# Reading an Antibody Interface on a YbjN Domain Protein, One Substitution at a Time

The target is a YbjN domain-containing protein from bacteria, and the binder is an antibody Fv with a heavy and a light chain.

Target sequence: MDSVRAQFEQLIDGSASEHNWVREEGHLVVSLPQGRRQQVDVEYFDHDGLPMVRFHTRIGSTRQIRSERLVFALELNWTLPHGAMAVHAETLAIVETMALAGARPEKVASVVVFLAEMADRYEKSFFGQDDY

Starting binder, heavy and light chains: VH: EVQLQESGPSLVKPSQTLSLTCSVTGDSVTSGEWSWIRKFPGNKLEYMGYIDDRDKITYHPSLKSRISITRDTSKNQYYLQLNSVTTEDTATYYCARGVLDYWGQGTSVTVSS VL: DIVLTQSPATLSVTPGDSVSLSCRASQSIWINLHWYQQKSHESPRLLIKYEILRASGIPSRFSGSGSGTDFTLSINSVETEDFGMYFCQQDYNEPFTFGGGTKLEIK

A model of the two together, with the target as the first chain:
């Protein structure tokens, strides 16, 4: 665990430097066009002895989303090249998991950027005119 | 499978109230969004409003003073009332669900003396 | 109100042609743009929701693209059953609005 995680943390540091992400404890801040920013959380867990990471980015509260857009989130999952939208603790988020062992910098960067871009895009769409 | 059917008068006199019913089968009016749309002569569509599963009701601002959308869960129906109609309310009226993925057949309403 | 401007107003084509229908929003509506087809004496039918997602039962010759303010419905190899009216609709901001429509007709 500690050795594999330490290697992965070095991979994340390198990716953050190369892509100009701001790295903070437990998350990455990804810069988007027009001065927009998105937080991508980094959560480690174990699956049957396999060290894993979960990248996830909050889209918004499920109490503030029109119900048909939650159905749309599930339908959208079918079309995504990465990740899936999921609900956790009344929060809609886009989530991707991967094993720490054998992780490649280009794959990690692809996932982090994709999650940030999609969360930003769907945060706007799901909360359009906000009457809540 | 989901089906929607509009019912109500085809002719209404000016200043009266237009009342329409949408009967729903294959789904519950207590879940999702239930809308009213109308199509004017000349192919202009107007989104009149909806009622959703959280009892949020939204109306087109130009209609807000005279429109009402309600539902009756025991009959699995929802309703449109449009008060003080004029000839400008002559249109085909549709009920529809969700992101308008199911529509009723439409009912033609003429407002005339 | 968000104005949706559809162009052209009429598009005359021969079956087998590929066409593009435009819908332009007066402000950004992100992906909250839906496309409908209405044939004579029929109710509207949802084709594409959220700019790109085909509704159930819609043939793959229909596709949507764009984002923000400029949206396109593409029909690859038009079939005779495709002639009729096409409307775009936004549900980003209330009041929800429709475009003025494009008539697709046989040349």
């Amino acid at each position: 665990m500690d050795s594999v995680r330490a290697q992965f943390e070095q991979l994340i540091d390198g990716s953050a430097s190369e892509h100009n992400w701001v790295r903070e404890e437990g998350h990455l801040v990804v810069s988007l066009p027009q001065g927009r920013r998105q937080q991508v959380d980094v959560e480690y867990f174990d699956h049957d002895g396999l060290p894993m990471v979960r990248f996830h980015t909050r889209i918004g509260s499920t109490r503030q989303i029109r119900s048909e857009r939650l159905v749309f989130a599930l339908e959208l999952n079918w079309t995504l090249p990465h990740g899936a939208m999921a609900v956790h603790a009344e929060t809609l988020a886009i989530v991707e998991t991967m094993a720490l062992a054998g992780a490649r910098p280009e794959k990690v960067a692809s996932v982090v950027v994709f999650l940030a871009e999609m969360a930003d895009r769907y945060e706007k769409s799901f909360f359009g005119q906000d009457d809540y | 499978e989901v089906q929607l059917q509009e019912s109500g008068p085809s002719l209404v006199k000016p200043s009266q109230t237009l009342s329409l019913t949408c009967s729903v089968t294959g789904d519950s009016v207590t879940s999702g969004e239930w809308s009213w749309i109308r199509k004017f002569p000349g192919n202009k569509l107007e989104y009149m409003g909806y009622i959703d599963d959280r009892d949020k009701i939204t109306y087109h601002p130009s209609l807000k003073s005279r429109i009402s959308i309600t539902r009756d869960t025991s009959k699995n129906q929802y309703y449109l009332q449009l008060n003080s109609v004029t000839t400008e309310d002559t249109a085909t009226y549709y009920c529809a669900r969700g992101v308008l993925d199911y529509w009723g057949q439409g009912t033609s309403v003429t407002v005339s003396s | 109100d968000i104005v949706l401007t559809q162009s052209p107003a009429t598009l005359s084509v021969t079956p087998g042609d590929s066409v593009s229908l435009s819908c332009r929003a007066s402000q950004s509506i992100w992906i909250n743009l839906h496309w409908y087809q209405q044939k004579s004496h029929e109710s509207p039918r949802l084709l594409i929701k959220y700019e790109i997602l085909r509704a159930s039962g819609i043939p793959s010759r229909f596709s949507g693209s764009g984002s923000g303010t400029d949206f396109t419905l593409s029909i690859n190899s038009v079939e005779t059953e495709d002639f009729g009216m096409y409307f775009c609709q936004q549900d980003y901001n209330e009041p929800f609005t429709f475009g003025g429509g494009t008539k697709l007709e046989i040349k």

Every structure described here, and every gain, loss or tie in binding, is a computer prediction and not a laboratory measurement. Residues are counted straight along each chain, without an antibody numbering scheme.

## Heavy CDR-H2 and light CDR-L1

The first round made the substitution R54G in the heavy chain, with the starting design as the running best. The result was far less likely to bind, by the model, so R54 stayed. This residue sits in CDR-H2, where its side chain hydrogen-bonded to the backbone of target residues T62, R63 and I65 and lay against R63. Glycine has no side chain, so it can supply none of this, which probably explains much of the fall. The model could not place the variant reliably, so there are no new contacts to read.

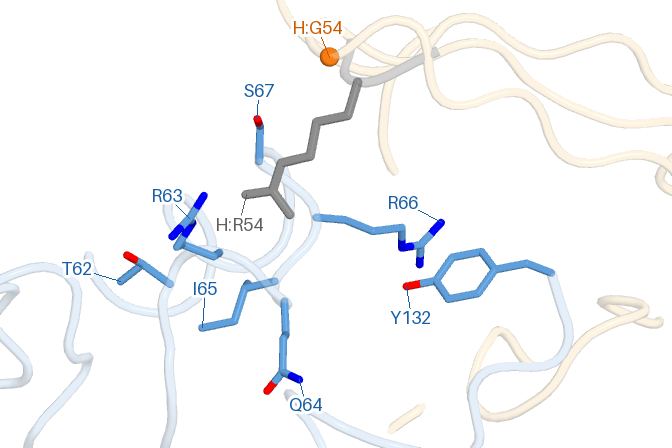
Heavy R54G near target residues T62, R63, I65 and S67, with the old side chain in gray, the new one in orange and the target in blue. Dashes in these pictures mark polar contacts in a single prediction; a bond that most other predictions lack is treated as absent in the text.

The second round turned to the light chain with I31V, in CDR-L1. Predicted binding was stronger, and V31 entered the running best. The original isoleucine rested on target residues F72, R121, Y122 and S125. Valine kept its contact with R121 and Y122 and gave up F72, while the backbone at position 31 gained a hydrogen bond to S125. Valine is slightly smaller but just as greasy, so it may fill this spot well enough while letting the loop sit a little better.

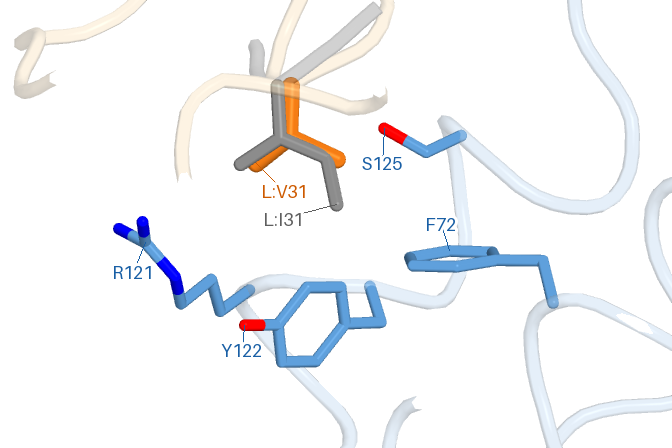
Light I31V near target residues F72, R121, Y122 and S125.

Round three returned to CDR-H2 with heavy Y50E. This variant was expected to be a stronger binder than the running best, which from here carried both light V31 and heavy E50. The tyrosine had only brushed target residues R66 and Y132. The glutamate formed a salt bridge with R66, a natural pairing of negative with positive charge and the likeliest source of the gain. There was some reshuffling around it. Heavy E33 gave up its own salt bridge with R66 and hydrogen-bonded to the backbone of S67 instead, light D91 lost its salt bridge with R66, and heavy V99 no longer rested on E68.

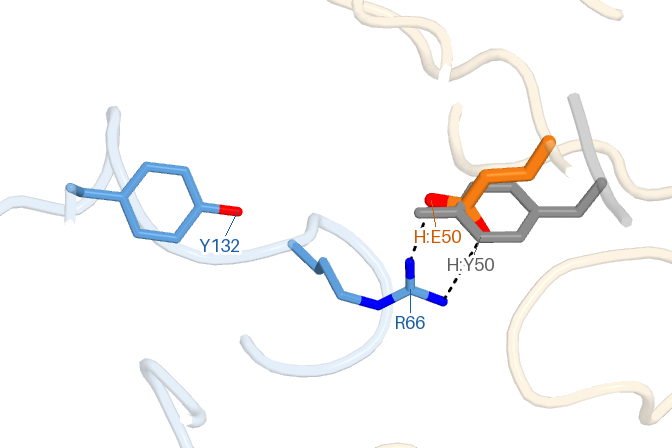
Heavy Y50E near target residues R66 and Y132.

## Heavy CDR-H1 and light CDR-L1

The fourth round tried heavy G32N, in CDR-H1. Predicted binding was weaker, and G32 was kept. The glycine had made only slight contact with target residue S67, and the asparagine did little more, grazing S67 and E68. Meanwhile heavy E33 lost its packing against E68, and light N93 lost a hydrogen bond to Q129. One reading is that the new polar side chain found no partner of its own and unsettled its neighbors.

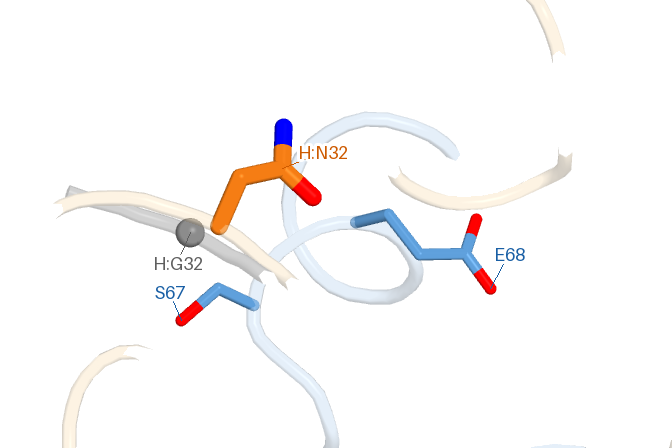
Heavy G32N near target residues S67 and E68.

The same position was tested again in round five, this time with heavy G32R. By the model it was about as likely to bind as the running best, which was left unchanged. Unlike asparagine, the arginine did find a partner, forming a salt bridge with target residue E68. At the same time, light D91 lost its salt bridge with R69. A charge pair gained and another lost may roughly cancel, which would fit the flat result.

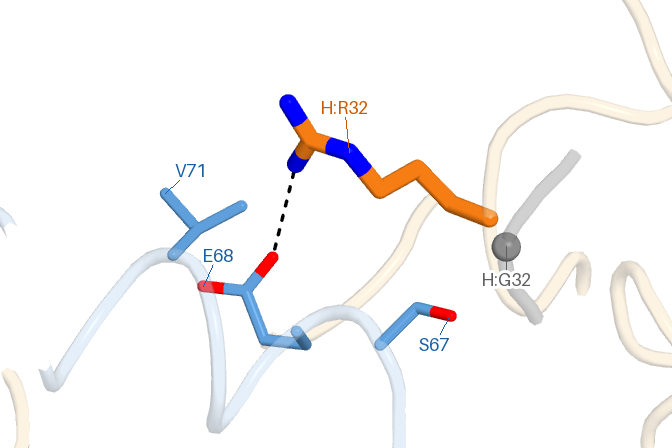
Heavy G32R near target residues S67, E68 and V71.

In round six the substitution was light N32T, in CDR-L1 beside the valine adopted earlier. It was expected to be a far weaker binder, so N32 remained. The asparagine side chain hydrogen-bonded to S125 of the target, both to its backbone and to its side chain, and packed against it as well. Threonine lost all of that and merely skimmed R69. It is also polar, but it is shorter and lacks the amide group, and that is probably why it could not stand in. Several contacts shifted elsewhere: light W30 came to rest on S125, heavy V99 on E68, and light D91 regained a salt bridge with R66, while heavy E33, light Y92 and light N93 each lost a contact. The new contacts did not make up for the damage.

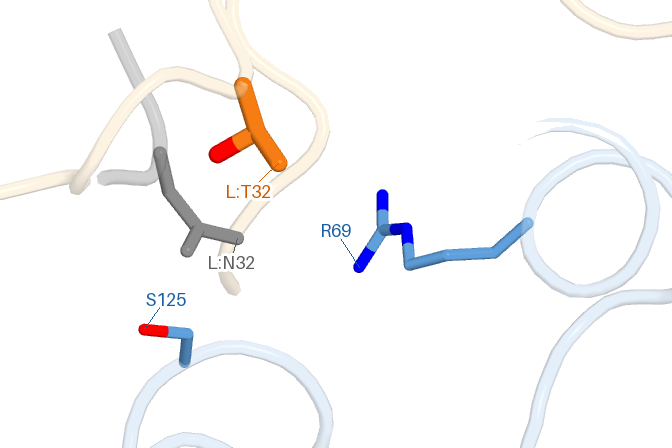
Light N32T near target residues R69 and S125.

## Light CDR-L3 and CDR-L2

Round seven made the substitution light N93G, in CDR-L3. The model rated it more likely to bind, and G93 joined V31 and E50 in the running best. The contacts do not explain this. The asparagine had hydrogen-bonded to target residue Q129 and packed on it, whereas the glycine only grazes Q129, and no new contact appeared elsewhere. The lesson is a modest one: a visible hydrogen bond is not always worth its place.

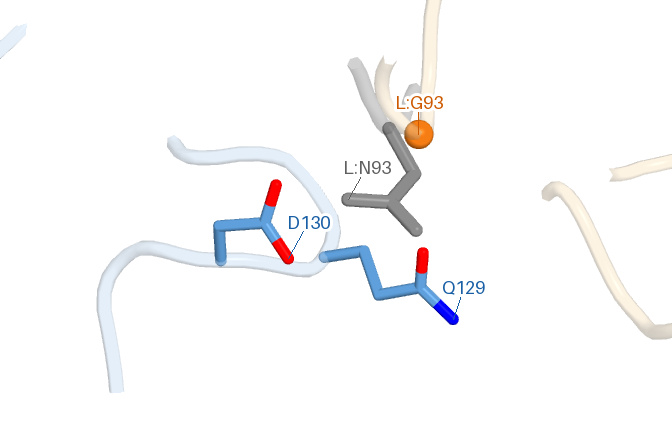
Light N93G near target residues Q129 and D130.

The eighth round tested light Y50V, in CDR-L2 (a different residue from position 50 of the heavy chain). Predicted binding was far weaker, and the tyrosine stayed. Y50 did two jobs, hydrogen-bonding to target residue E68 and packing on F72. Valine is greasy but has neither the hydroxyl nor the aromatic ring, so it can hardly do both. The model found no placement it could trust for this variant, which leaves the details open.

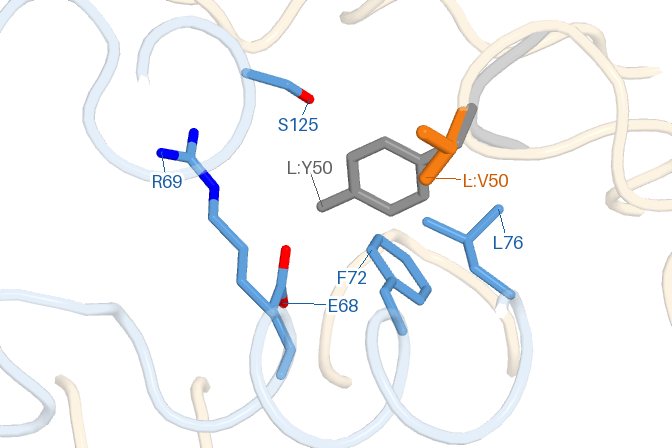
Light Y50V near target residues E68, R69 and F72.

Round nine went back to CDR-L3 with light Y92N. This was expected to be a weaker binder than the running best, and Y92 was retained. The tyrosine packed on target residues K124, G128 and Q129, and its backbone shared a hydrogen bond with the backbone of Q129. Asparagine preserved the backbone bond but lost the packing, as might be expected of a smaller side chain with no ring. Light Y50 picked up some packing on R69, while heavy E33 lost a hydrogen bond to the backbone of E68.

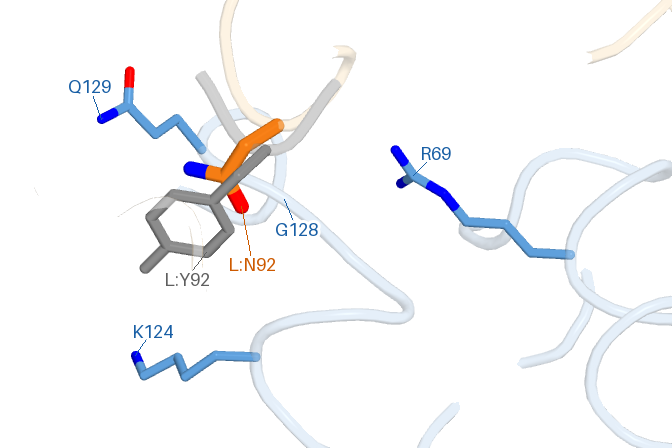
Light Y92N near target residues R69, K124, G128 and Q129.

## Heavy CDR-H2, light CDR-L1 and heavy CDR-H3

Round ten revisited an earlier position with heavy R54L. The variant was less likely to bind, by the model, though the drop was smaller than the one seen with glycine, and R54 was kept again. In the running best, R54 hydrogen-bonded to the backbone of target residues T62 and I65 and packed on R63. Leucine held no steady contact with the target, and heavy E33 lost both its hydrogen bond to the backbone of E68 and its packing there. Leucine has bulk but nothing to hydrogen-bond with. It shares that lack with glycine, which suggests that the arginine's polar reach matters here.

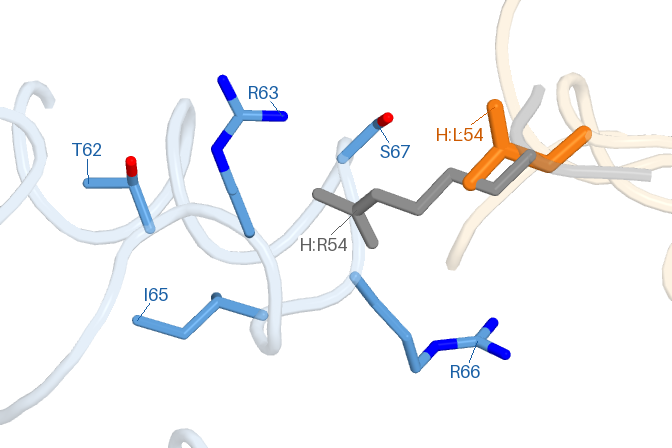
Heavy R54L near target residues T62, R63 and I65.

Light Q27T, in CDR-L1, was the substitution of round eleven. It came out level with the running best and was not adopted. Q27 hydrogen-bonded to target residue Q129, and the shorter threonine made no lasting contact at all. Since nothing was predicted to suffer, that hydrogen bond seems to contribute little.

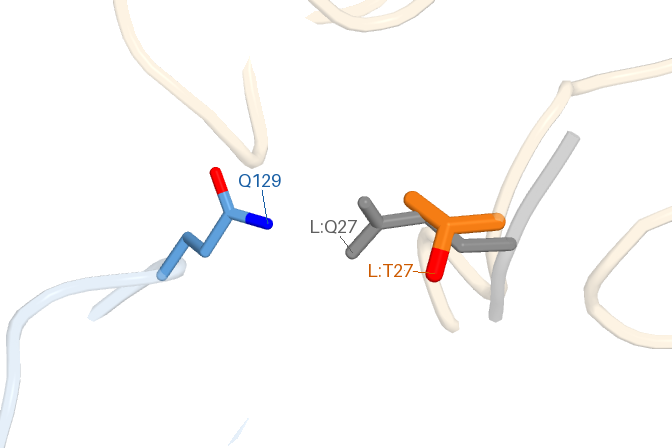
Light Q27T near target residue Q129.

The twelfth round moved to CDR-H3 with heavy V99F. Predicted binding was far weaker, so V99 stayed. The valine had only skirted target residue E68, and the phenylalanine packed on it properly. Yet light Y50 lost its hydrogen bond to E68, and heavy E33 lost its bond to the E68 backbone and ended up near that residue's like charge. The larger ring may have crowded out better partners for E68.

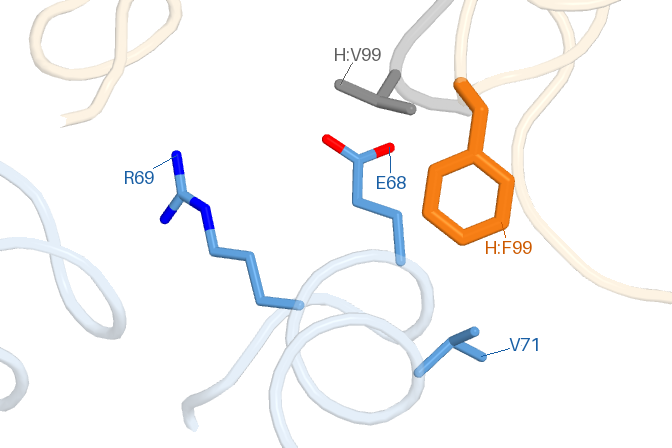
Heavy V99F near target residues E68, R69 and V71.

## Light framework and heavy CDR-H3

Round thirteen tested light K49L, in the framework just before CDR-L2. It was expected to be a far weaker binder, and K49 was kept. The lysine made a salt bridge with target residue E75. Leucine carries no charge and cannot replace it, which is the likely reason for the loss, although the variant had no dependable modelled position to confirm this.

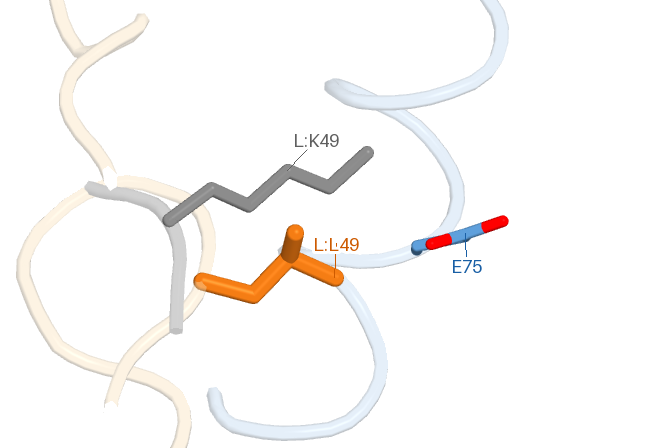
Light K49L near target residue E75.

Round fourteen made the substitution heavy G98D, in CDR-H3. The model judged it far less likely to bind, and G98 remained. The glycine had come only lightly into contact with target residues R66 and E68. Aspartate brings a negative charge that could attract the first and repel the second, so charge alone does not settle the matter. The model offered no trustworthy placement, and the cause stays open.

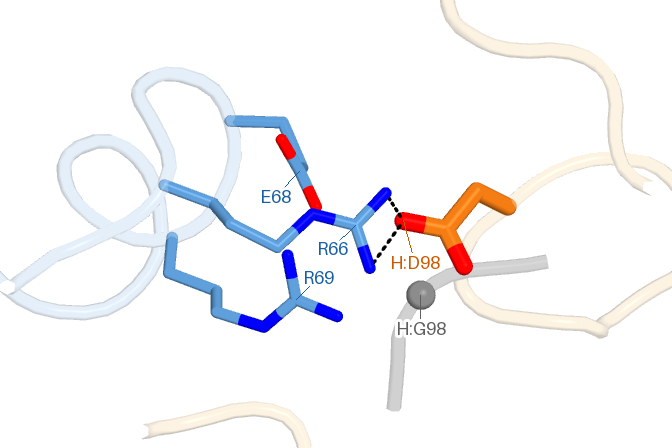
Heavy G98D near target residues R66, E68 and R69.

## The finished design

The overall best is the design reached in round seven, which carries light I31V, heavy Y50E and light N93G.

Final binder, heavy and light chains: VH: EVQLQESGPSLVKPSQTLSLTCSVTGDSVTSGEWSWIRKFPGNKLEYMGEIDDRDKITYHPSLKSRISITRDTSKNQYYLQLNSVTTEDTATYYCARGVLDYWGQGTSVTVSS VL: DIVLTQSPATLSVTPGDSVSLSCRASQSIWVNLHWYQQKSHESPRLLIKYEILRASGIPSRFSGSGSGTDFTLSINSVETEDFGMYFCQQDYGEPFTFGGGTKLEIK

It is predicted to bind far more strongly than the starting design, and the model is moderately confident in its interface.

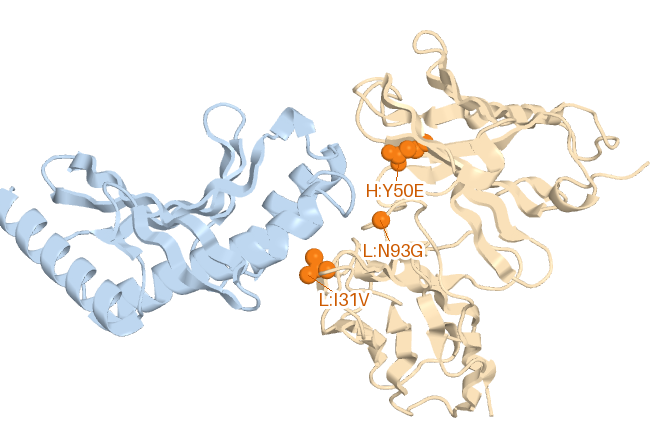
The whole final complex, with the target in pale blue, the binder in pale orange and the side chains that differ from the start as orange spheres.

## What this target wants from a binder

The predictions favor a binder that answers the target's charges and exposed backbone with well-matched side chains. At heavy 54 they favor arginine, which reaches the backbone around T62 and I65; neither glycine nor leucine could replace it. At heavy 50 they favor a negative charge facing R66.

In the light chain, the predictions favor asparagine at 32 for S125, lysine at 49 for E75, and tyrosine at 50, which serves both E68 and F72. Tyrosine is also favored at 92, for its broad packing near Q129. A small greasy residue suits position 31, with valine preferred to isoleucine. Glycine is preferred to asparagine at 93, for reasons the contacts do not show.

Some places are better left alone. Around E68, the predictions disfavor a bulky ring at heavy 99, aspartate at heavy 98 and asparagine at heavy 32, while arginine at heavy 32 changes little. Light 27 also looks tolerant, at least of threonine. Other modelled contacts, such as heavy D53 with S67 and light E51 with R121, were never tested by substitution, so their importance remains unknown.